Researcher: The target is a bacterial 8-oxo-dGTP diphosphatase, and the binder is a 92-residue miniprotein.

Target sequence: MSDQIDISKLHSVIVNAVVEKDGKILISQRSFDEGHEGGKWTIPGGKIDKTERNIFNIVEKTCAREVDEKTGIKIKEDVQLITNNTFIRSNGQHVIALICLCHWESGEALTLKDTIGVK

Starting design: MKKLLALIELPNGSNGIAWLEYLSKLSKEMDPESMQNLMALFAAYFFKNPNKEEKEDILKFVKELAKNFDEEEAEQFEELIEDMEDELKKAQ

Predicted complex (target, then binder):
């Protein structure tokens, strides 16, 4: 049997961590070597980790890990699933995005301005 | 080296149209998937908004924005627009 998996039949589950601070939300710039859309601004997020057993709060834990890894910001434990979205990436991968409200706890940020270069 | 970070306005019910105007201006600077997820976040806050007149203005504005989306984006927002219209019927 082929080792190839038909990715069009699989769902990937990601979180989008909407990190709130004083009524505003955090965005970060993609690294230029992240492939597609490098250099663009994004909401921190990524795939929910695979686990080998049942664990509680994987969504909350994934949000905290992704925000920390991509921005260095720590978030509070209270994470709220606000909504979800689905889409299909260009490689045929079906994605379920869990859009979660998170709250800034600590960390250093360099802010270029209140909003990015809108005109 | 630290990544560049910015803070943008979190939507609340009373800022719906201003929020959408910011999203429209951001669209060229933001990754498309993040923009789609921000629009989904905005829709969630739309359903919480108690002000019917503001909801009507928001829906009208969303429909105008959708005219400028490419075909793939427009399909995603058709279901959202239908849900928003259904929500307004309940409020009547």
């Amino acid at each position: 049997m082929s080792d190839q998996i038909d990715i069009s039949k699989l769902h990937s589950v990601i979180v989008n961590a909407v990190v709130e601070k004083d009524g505003k939300i955090l965005i970060s710039q993609r690294s230029f070597d992240e492939g597609h859309e490098g250099g663009k601004w994004t909401i921190p997020g990524g795939k929910i980790d695979k686990t080998e057993r049942n664990i509680f709060n994987i969504v909350e834990k994934t949000c905290a890990r992704e925000v920390d890894e991509k921005t260095g910001i720590k978030i509070k434990e209270d994470v709220q699933l606000i909504t979800n979205n689905t889409f299909i990436r260009s490689n045929g991968q079906h994605v379920i995005a869990l859009i979660c409200l998170c709250h800034w706890e600590s960390g250093e940020a360099l802010t270029l301005k209140d909003t990015i270069g809108v005109k | 080296m630290k990544k560049l970070l910015a803070l943008i306005e979190l939507p609340n019910g009373s800022n719906g149209i201003a929020w959408l105007e910011y999203l429209s201006k951001l669209s060229k600077e933001m990754d498309p998937e993040s923009m789609q997820n921000l629009m989904a976040l905005f829709a969630a806050y739309f359903f919480k908004n108690p002000n019917k007149e503001e909801k009507e203005d928001i829906l009208k504005f969303v429909k105008e924005l959708a005219k400028n989306f490419d075909e793939e984006e427009a399909e995603q927002f058709e279901e959202l627009i239908e849900d928003m219209e259904d929500e307004l019927k309940k409020a009547q």

How does the binder sit?

Modeller: Every structure and binding effect here is inferred by computation, not observed. The binder's first strand pairs with the target strand running from Ile25 to Gln29. Its first helix lies against target Ile116 and Val118, and its second crosses a sheet bearing target Asn16, Val18 and Ile99. Edits always refer to binder residues, and the parent sequence is the best design so far.

Researcher: Take tyrosine in place of Leu4, histidine in place of Lys28 and phenylalanine in place of Asn37. Does this mutant retain less predicted affinity than the parent sequence?

Modeller: No, about the same, so the parent stays. Tyr4 keeps its backbone hydrogen bond to target Gln29 but packs against Leu112 instead of Gln29 and Trp41. Phe37 trades hydrogen bonds to target Asn16 and Asn85 for packing on Val18 and Ile43, so gains and losses may cancel. Position 28 only grazes the target either way.

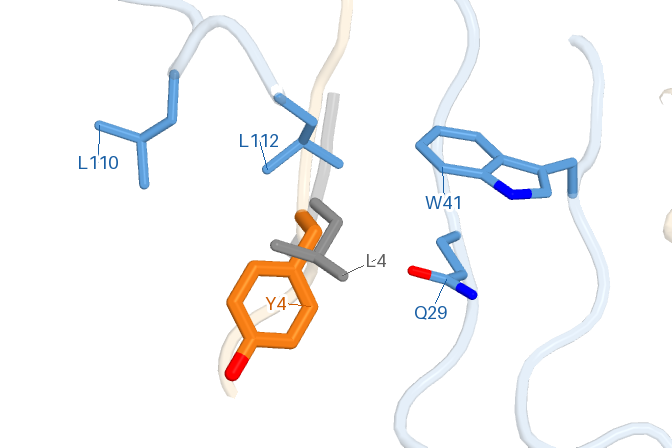
Tyrosine in place of Leu4 near target Gln29, Trp41 and Leu112, with the old side chain gray, the new one orange and target residues blue. Throughout, dashed lines are the polar contacts of just the one model drawn; only those that persist from model to model count as bonds in the text.

Researcher: I only have budget for predicted improvements. Does lysine in place of Leu10, with phenylalanine in place of Leu38, qualify?

Modeller: It doesn't; predicted binding goes down. Leu10 in the loop touched target Ile25, and Leu38 in the second helix touched target Ile43. Added charge or bulk might disturb these nonpolar contacts, but the mutant has no reliable pose to show it.

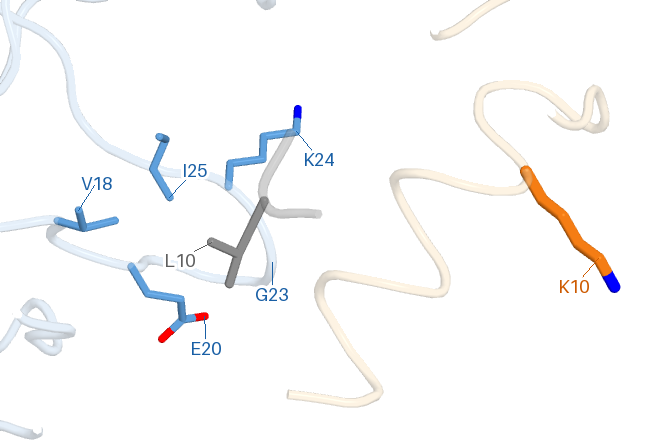
Lysine in place of Leu10, laid onto the earlier pose near target Gly23 and Ile25.

Researcher: I'm deciding whether to order phenylalanine in place of Leu10 with alanine in place of Asn37. Is predicted binding better or worse?

Modeller: Better, and this becomes the parent sequence. Phe10 keeps the backbone bond to target Gly23 and extends its packing from Ile25 to Gly23, Lys24 and Leu101. Ala37 gives up its hydrogen bonds but still touches target Asn16. The broad ring plausibly helps, though neither edit is isolated.

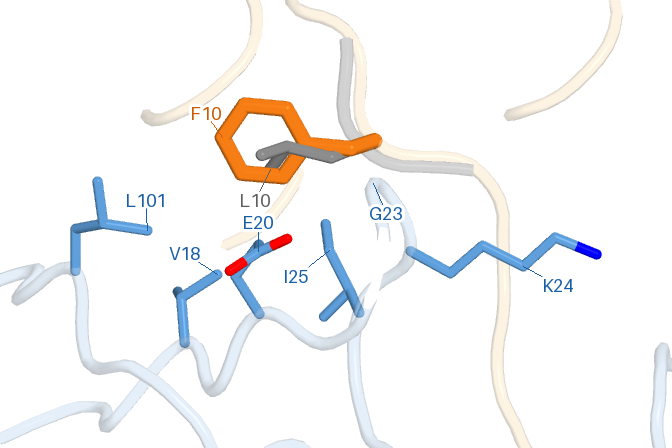
Phenylalanine in place of Leu10 near target Gly23, Lys24, Ile25 and Leu101.

Researcher: With asparagine in place of Lys3, phenylalanine in place of Leu41 and serine in place of Ala44, is less affinity predicted?

Modeller: No, far more, and all three edits carry forward into the parent sequence. Leu41 had only brushed the target, whereas Phe41 packs against target Val18, Ile82, Ile99 and Leu101, apparently filling a hydrophobic hollow. Asn3 keeps a hydrogen bond to the backbone of target Lys70 and adds contact with Gln29. Ser44 touches target Thr83, as alanine did. The three share the credit.

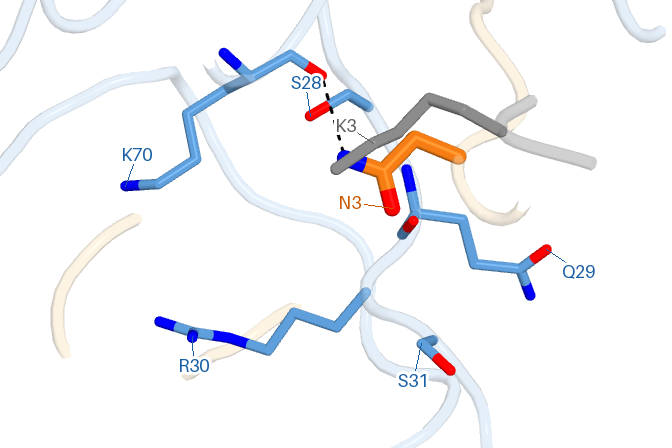
Asparagine in place of Lys3 near target Gln29 and Lys70.

Researcher: Does glutamate in place of Leu5, glutamate in place of Asp31 and alanine in place of Ser44 qualify for my budget?

Modeller: It doesn't; predicted binding falls sharply. Leu5 on the strand nestled among target Leu26, Ser28, Thr71, Ile73 and Ala109, and Glu5 packs only on Thr71. A carboxylate probably suits that largely nonpolar pocket poorly. Glu31 gains a salt bridge to target Arg30 without rescuing the mutant, and Ala44 still touches target Thr83.

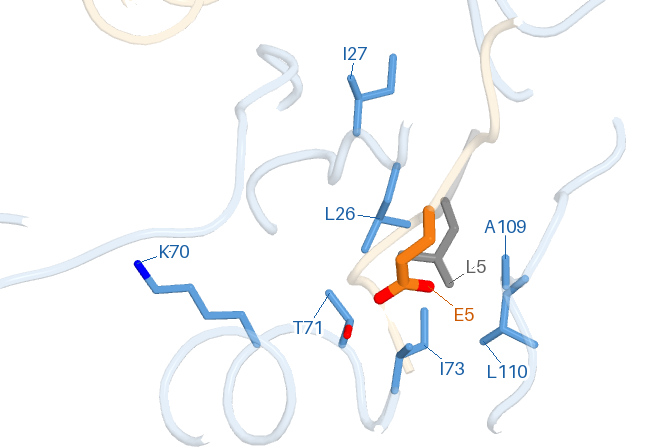
Glutamate in place of Leu5 near target Leu26, Thr71 and Ile73.

Researcher: Would glutamate in place of Leu5, methionine in place of Trp19 and glutamine in place of Tyr22 bind better or worse?

Modeller: Much worse, by prediction. Glu5 again loses the pocket, and Gln22 in the first helix loses tyrosine's contact with target Asp114. Position 19 has no lasting target contact with either side chain.

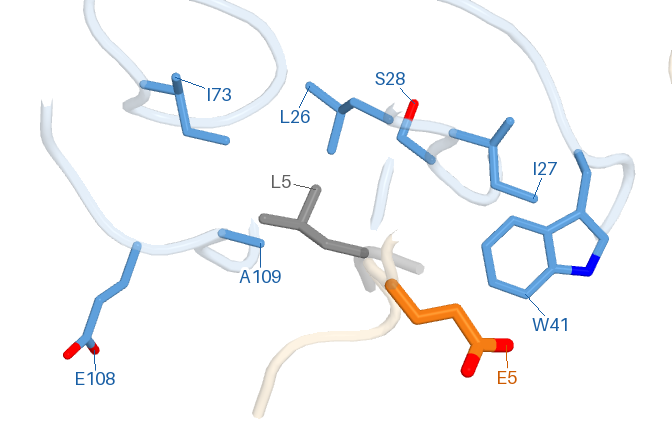
Glutamate in place of Leu5 near target Leu26, Ile27 and Trp41.

Researcher: Does asparagine in place of Lys2, alanine in place of Leu4 and glutamate in place of Leu5 leave less predicted affinity?

Modeller: Yes, far less. The binder shifts, and the backbone bonds from its positions 4 and 6 to target Gln29 and Ile27 disappear. Asn2, Ala4 and Glu5 only skim the surface, suggesting that the strand has lost its anchoring.

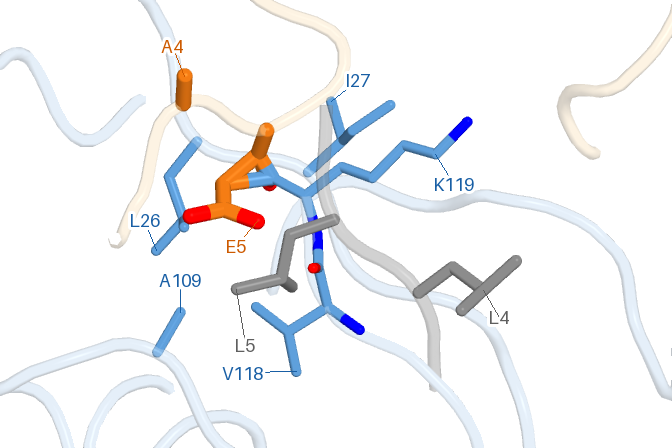
Glutamate in place of Leu5 and alanine in place of Leu4 near target Ile27 and Lys119, with the old binder laid onto the new pose.

Researcher: Does phenylalanine in place of Tyr22, arginine in place of Leu26 and alanine in place of Phe41 qualify?

Modeller: It doesn't; predicted binding drops steeply. Ala41 scarcely reaches the hollow the ring filled, and Arg26 loses leucine's packing on target Ile27 and Trp41. Phe22 touches target Leu112 instead of Asp114. Stripping two hydrophobic patches is the likely cost.

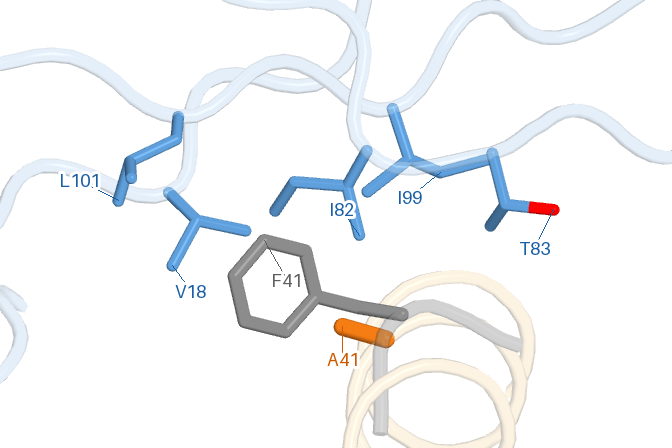
Alanine in place of Phe41 near target Val18, Ile82, Ile99 and Leu101.

Researcher: I'm considering phenylalanine in place of Leu4, leucine in place of Tyr22 and arginine in place of Glu33. Better or worse?

Modeller: Far worse, as modelled. Phe4 keeps its backbone bond but loses packing on target Gln29 and Thr111, and Leu22 loses target Asp114. Arg33 still touches target Phe87, but the salt bridge to target Arg89 is gone, and the two positive charges may repel.

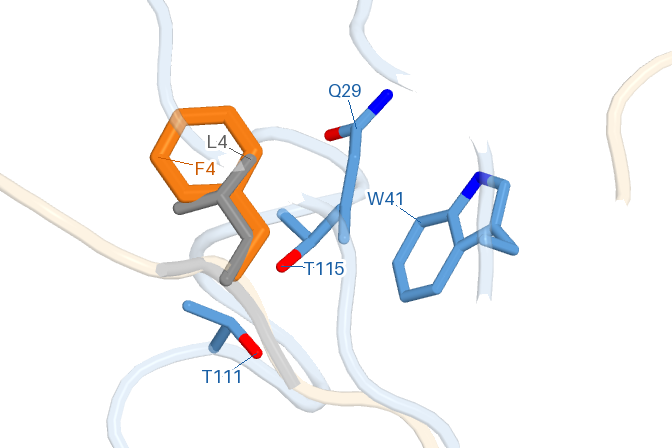
Phenylalanine in place of Leu4 near target Gln29 and Thr111.

Researcher: Does asparagine in place of Lys2 with aspartate in place of Glu29 retain less predicted affinity?

Modeller: Yes, much less. Position 2 has no stable target contact before or after, and Asp29 keeps the backbone bond to target Trp41. Binder Asn3 loses its bond to target Lys70, but the contacts hardly explain so large a drop.

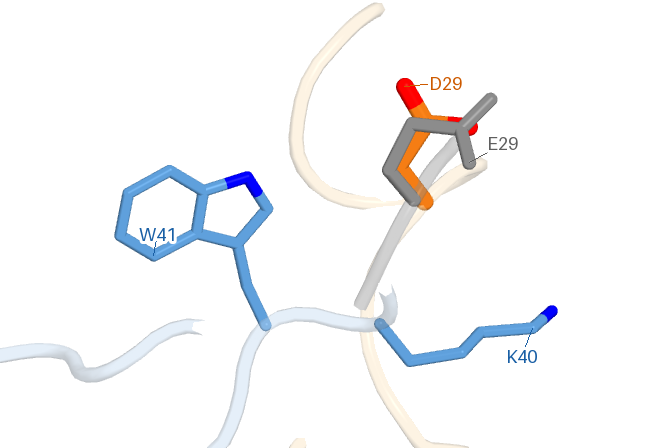
Aspartate in place of Glu29 near target Lys40 and Trp41.

Researcher: Does asparagine in place of Lys2 with alanine in place of Leu4 qualify?

Modeller: It doesn't; predicted binding is far lower. Ala4 keeps its backbone bond but swaps packing on target Gln29 and Thr111 for Trp41, while binder Leu5 loses target Ile73. This pair is costly even without Glu5, though the earlier shift in pose seems to need that glutamate.

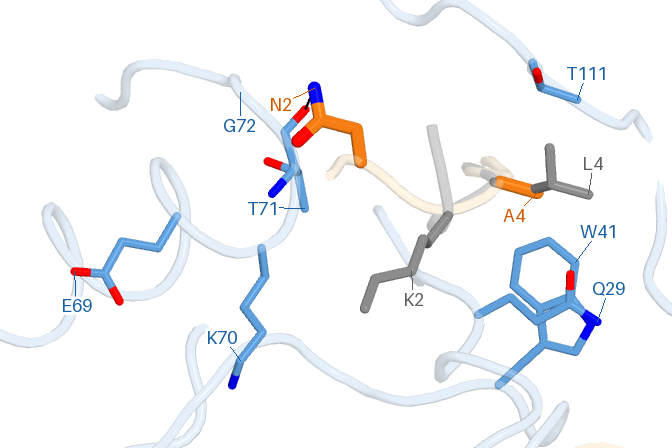
Alanine in place of Leu4 and asparagine in place of Lys2 near target Gln29, Trp41 and Lys70.

Researcher: Is glutamate in place of Leu4, phenylalanine in place of Ile8 and tyrosine in place of Phe10 better or worse to order?

Modeller: Worse; predicted binding drops a long way. Glu4 keeps only its backbone bond. Phe8 adds contact with target Ile25, but Tyr10 loses target Glu20 and Lys24, which phenylalanine touches in the parent. Lost packing at both ends of the strand may be responsible.

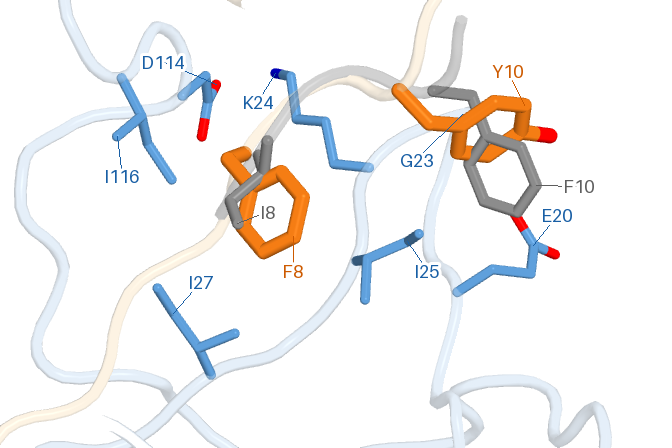
Tyrosine in place of Phe10 and phenylalanine in place of Ile8 near target Glu20, Lys24, Ile25 and Ile27.

Researcher: With asparagine in place of Lys2 and glutamine in place of Tyr22, is less affinity predicted?

Modeller: Yes, far less. Gln22 touches target Ile116 instead of Asp114, and binder Ala37 loses target Ile99. Every mutant with Asn2 fares badly, yet it makes no steady contact and never appears alone, so the cause is unresolved.

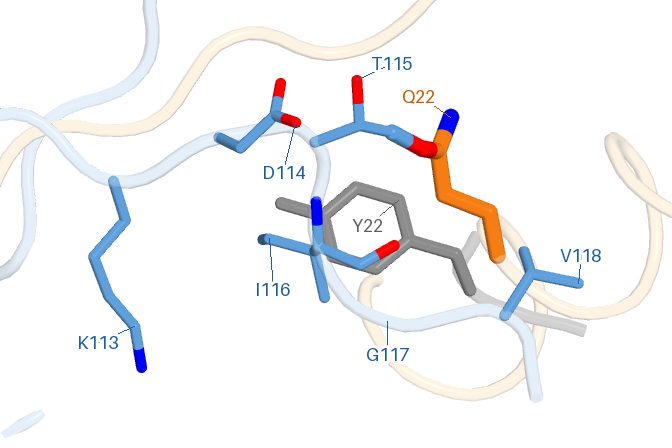
Glutamine in place of Tyr22 near target Asp114 and Ile116.

Researcher: Does phenylalanine in place of Leu5, aspartate in place of Glu29 and asparagine in place of Asp31 qualify?

Modeller: It doesn't; predicted binding falls heavily. Phe5 keeps most of the pocket but loses target Ile73, so shape may matter as well as hydrophobicity. Asn31 replaces a like-charge encounter with target Glu37 by a hydrogen bond, which looks favorable. Asp29 keeps its backbone bond, leaving the size of the loss poorly explained.

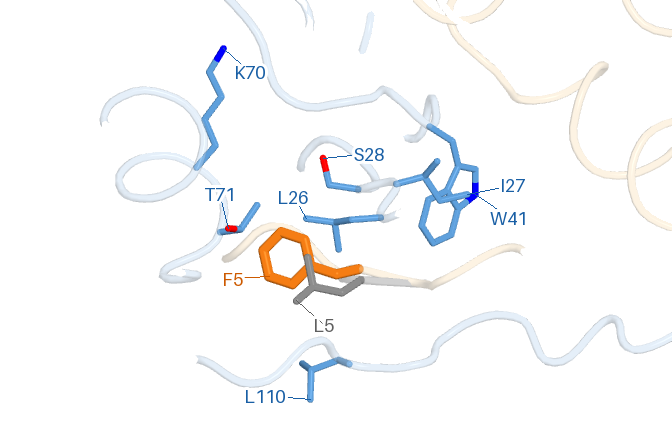
Phenylalanine in place of Leu5 near target Leu26, Ser28 and Thr71.

Researcher: Would glycine in place of Leu4, leucine in place of Phe10 and serine in place of Asp83 bind better or worse?

Modeller: Much worse, by prediction. Gly4 keeps the backbone bond but has no side chain to pack, and its flexibility may loosen the strand. Leu10 gives up target Glu20 and Lys24. Position 83, in the fourth helix, has no steady target contact either way.

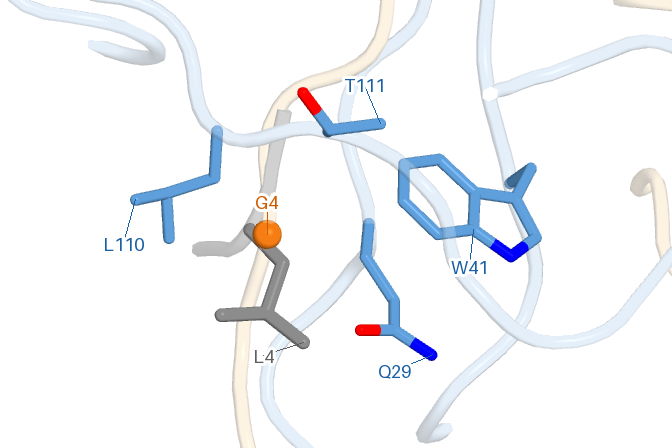
Glycine in place of Leu4 near target Gln29 and Thr111.

Researcher: Does arginine in place of Leu38 with isoleucine in place of Tyr45 retain less predicted affinity?

Modeller: Yes, far less, and no dependable pose emerges. Leu38 rested on target Ile43, while Tyr45 only grazed target Ile82 and Leu101. Both mutants with a larger residue at 38 lack a clear pose, hinting at limited room, though each carries another edit.

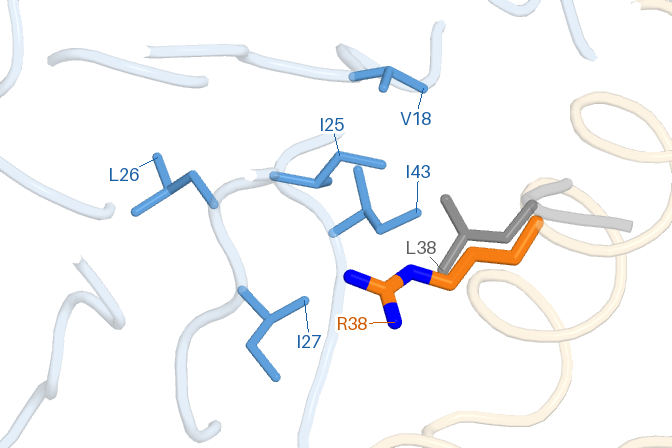
Arginine in place of Leu38 near target Ile25, Ile27 and Ile43.

Researcher: Does leucine in place of Glu9 with serine in place of Ala40 qualify?

Modeller: It doesn't; predicted binding is far weaker. The binder shifts, with Leu9 leaving target Lys24 and taking over the backbone bond to Gly23. Binder position 2 now pairs with target Gln29 in place of position 4, suggesting that the strand slips out of register. Position 40 makes only glancing contact either way.

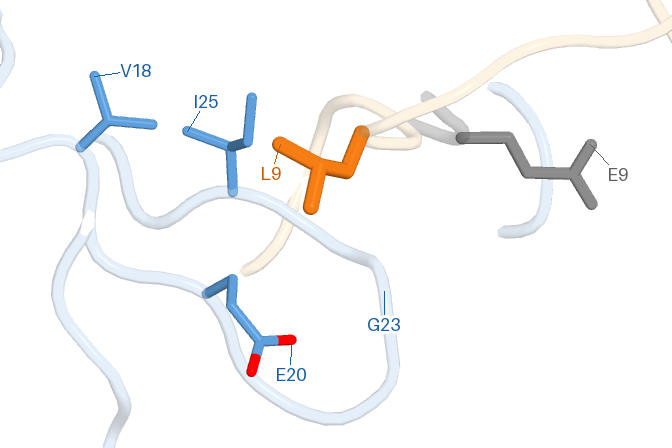
Leucine in place of Glu9 near target Glu20, Gly23 and Ile25, with the old binder laid onto the new pose.

Researcher: Which design is best overall?

Modeller: The one carrying Asn3, Phe10, Ala37, Phe41 and Ser44. Its interface is confidently modelled, and it is predicted to bind far better than the start.

Final design: MKNLLALIEFPNGSNGIAWLEYLSKLSKEMDPESMQALMAFFASYFFKNPNKEEKEDILKFVKELAKNFDEEEAEQFEELIEDMEDELKKAQ

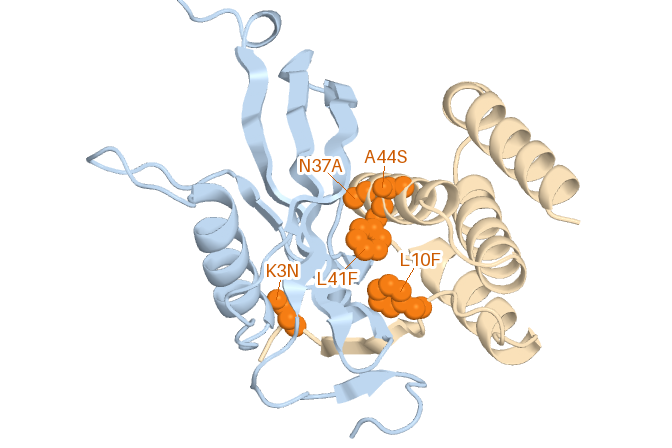
The final complex, with the target pale blue, the binder pale orange and side chains that differ from the start as orange spheres.

Researcher: What does this target want from a binder?

Modeller: Since edits come in groups, single-position preferences are inferences. The predictions favor a strand paired in register with target Gly23 to Gln29, with leucine at binder position 4, leucine at 5 in the pocket by target Leu26 and Ile73, and phenylalanine at 10 over target Lys24 and Ile25.

In the helices, they favor phenylalanine at binder position 41 against target Val18, Ile82, Ile99 and Leu101, leucines at 26 and 38, tyrosine at 22, and glutamate at 33 facing target Arg89. Alanine suffices at 37.

They argue against charge at the nonpolar positions 5, 10, 26 and 38, shrinking 4 or 41, enlarging 38, and replacing Glu9 with leucine. Even mild-looking edits at 2 and 29 accompany large predicted losses, so Lys2 and Glu29 are best kept.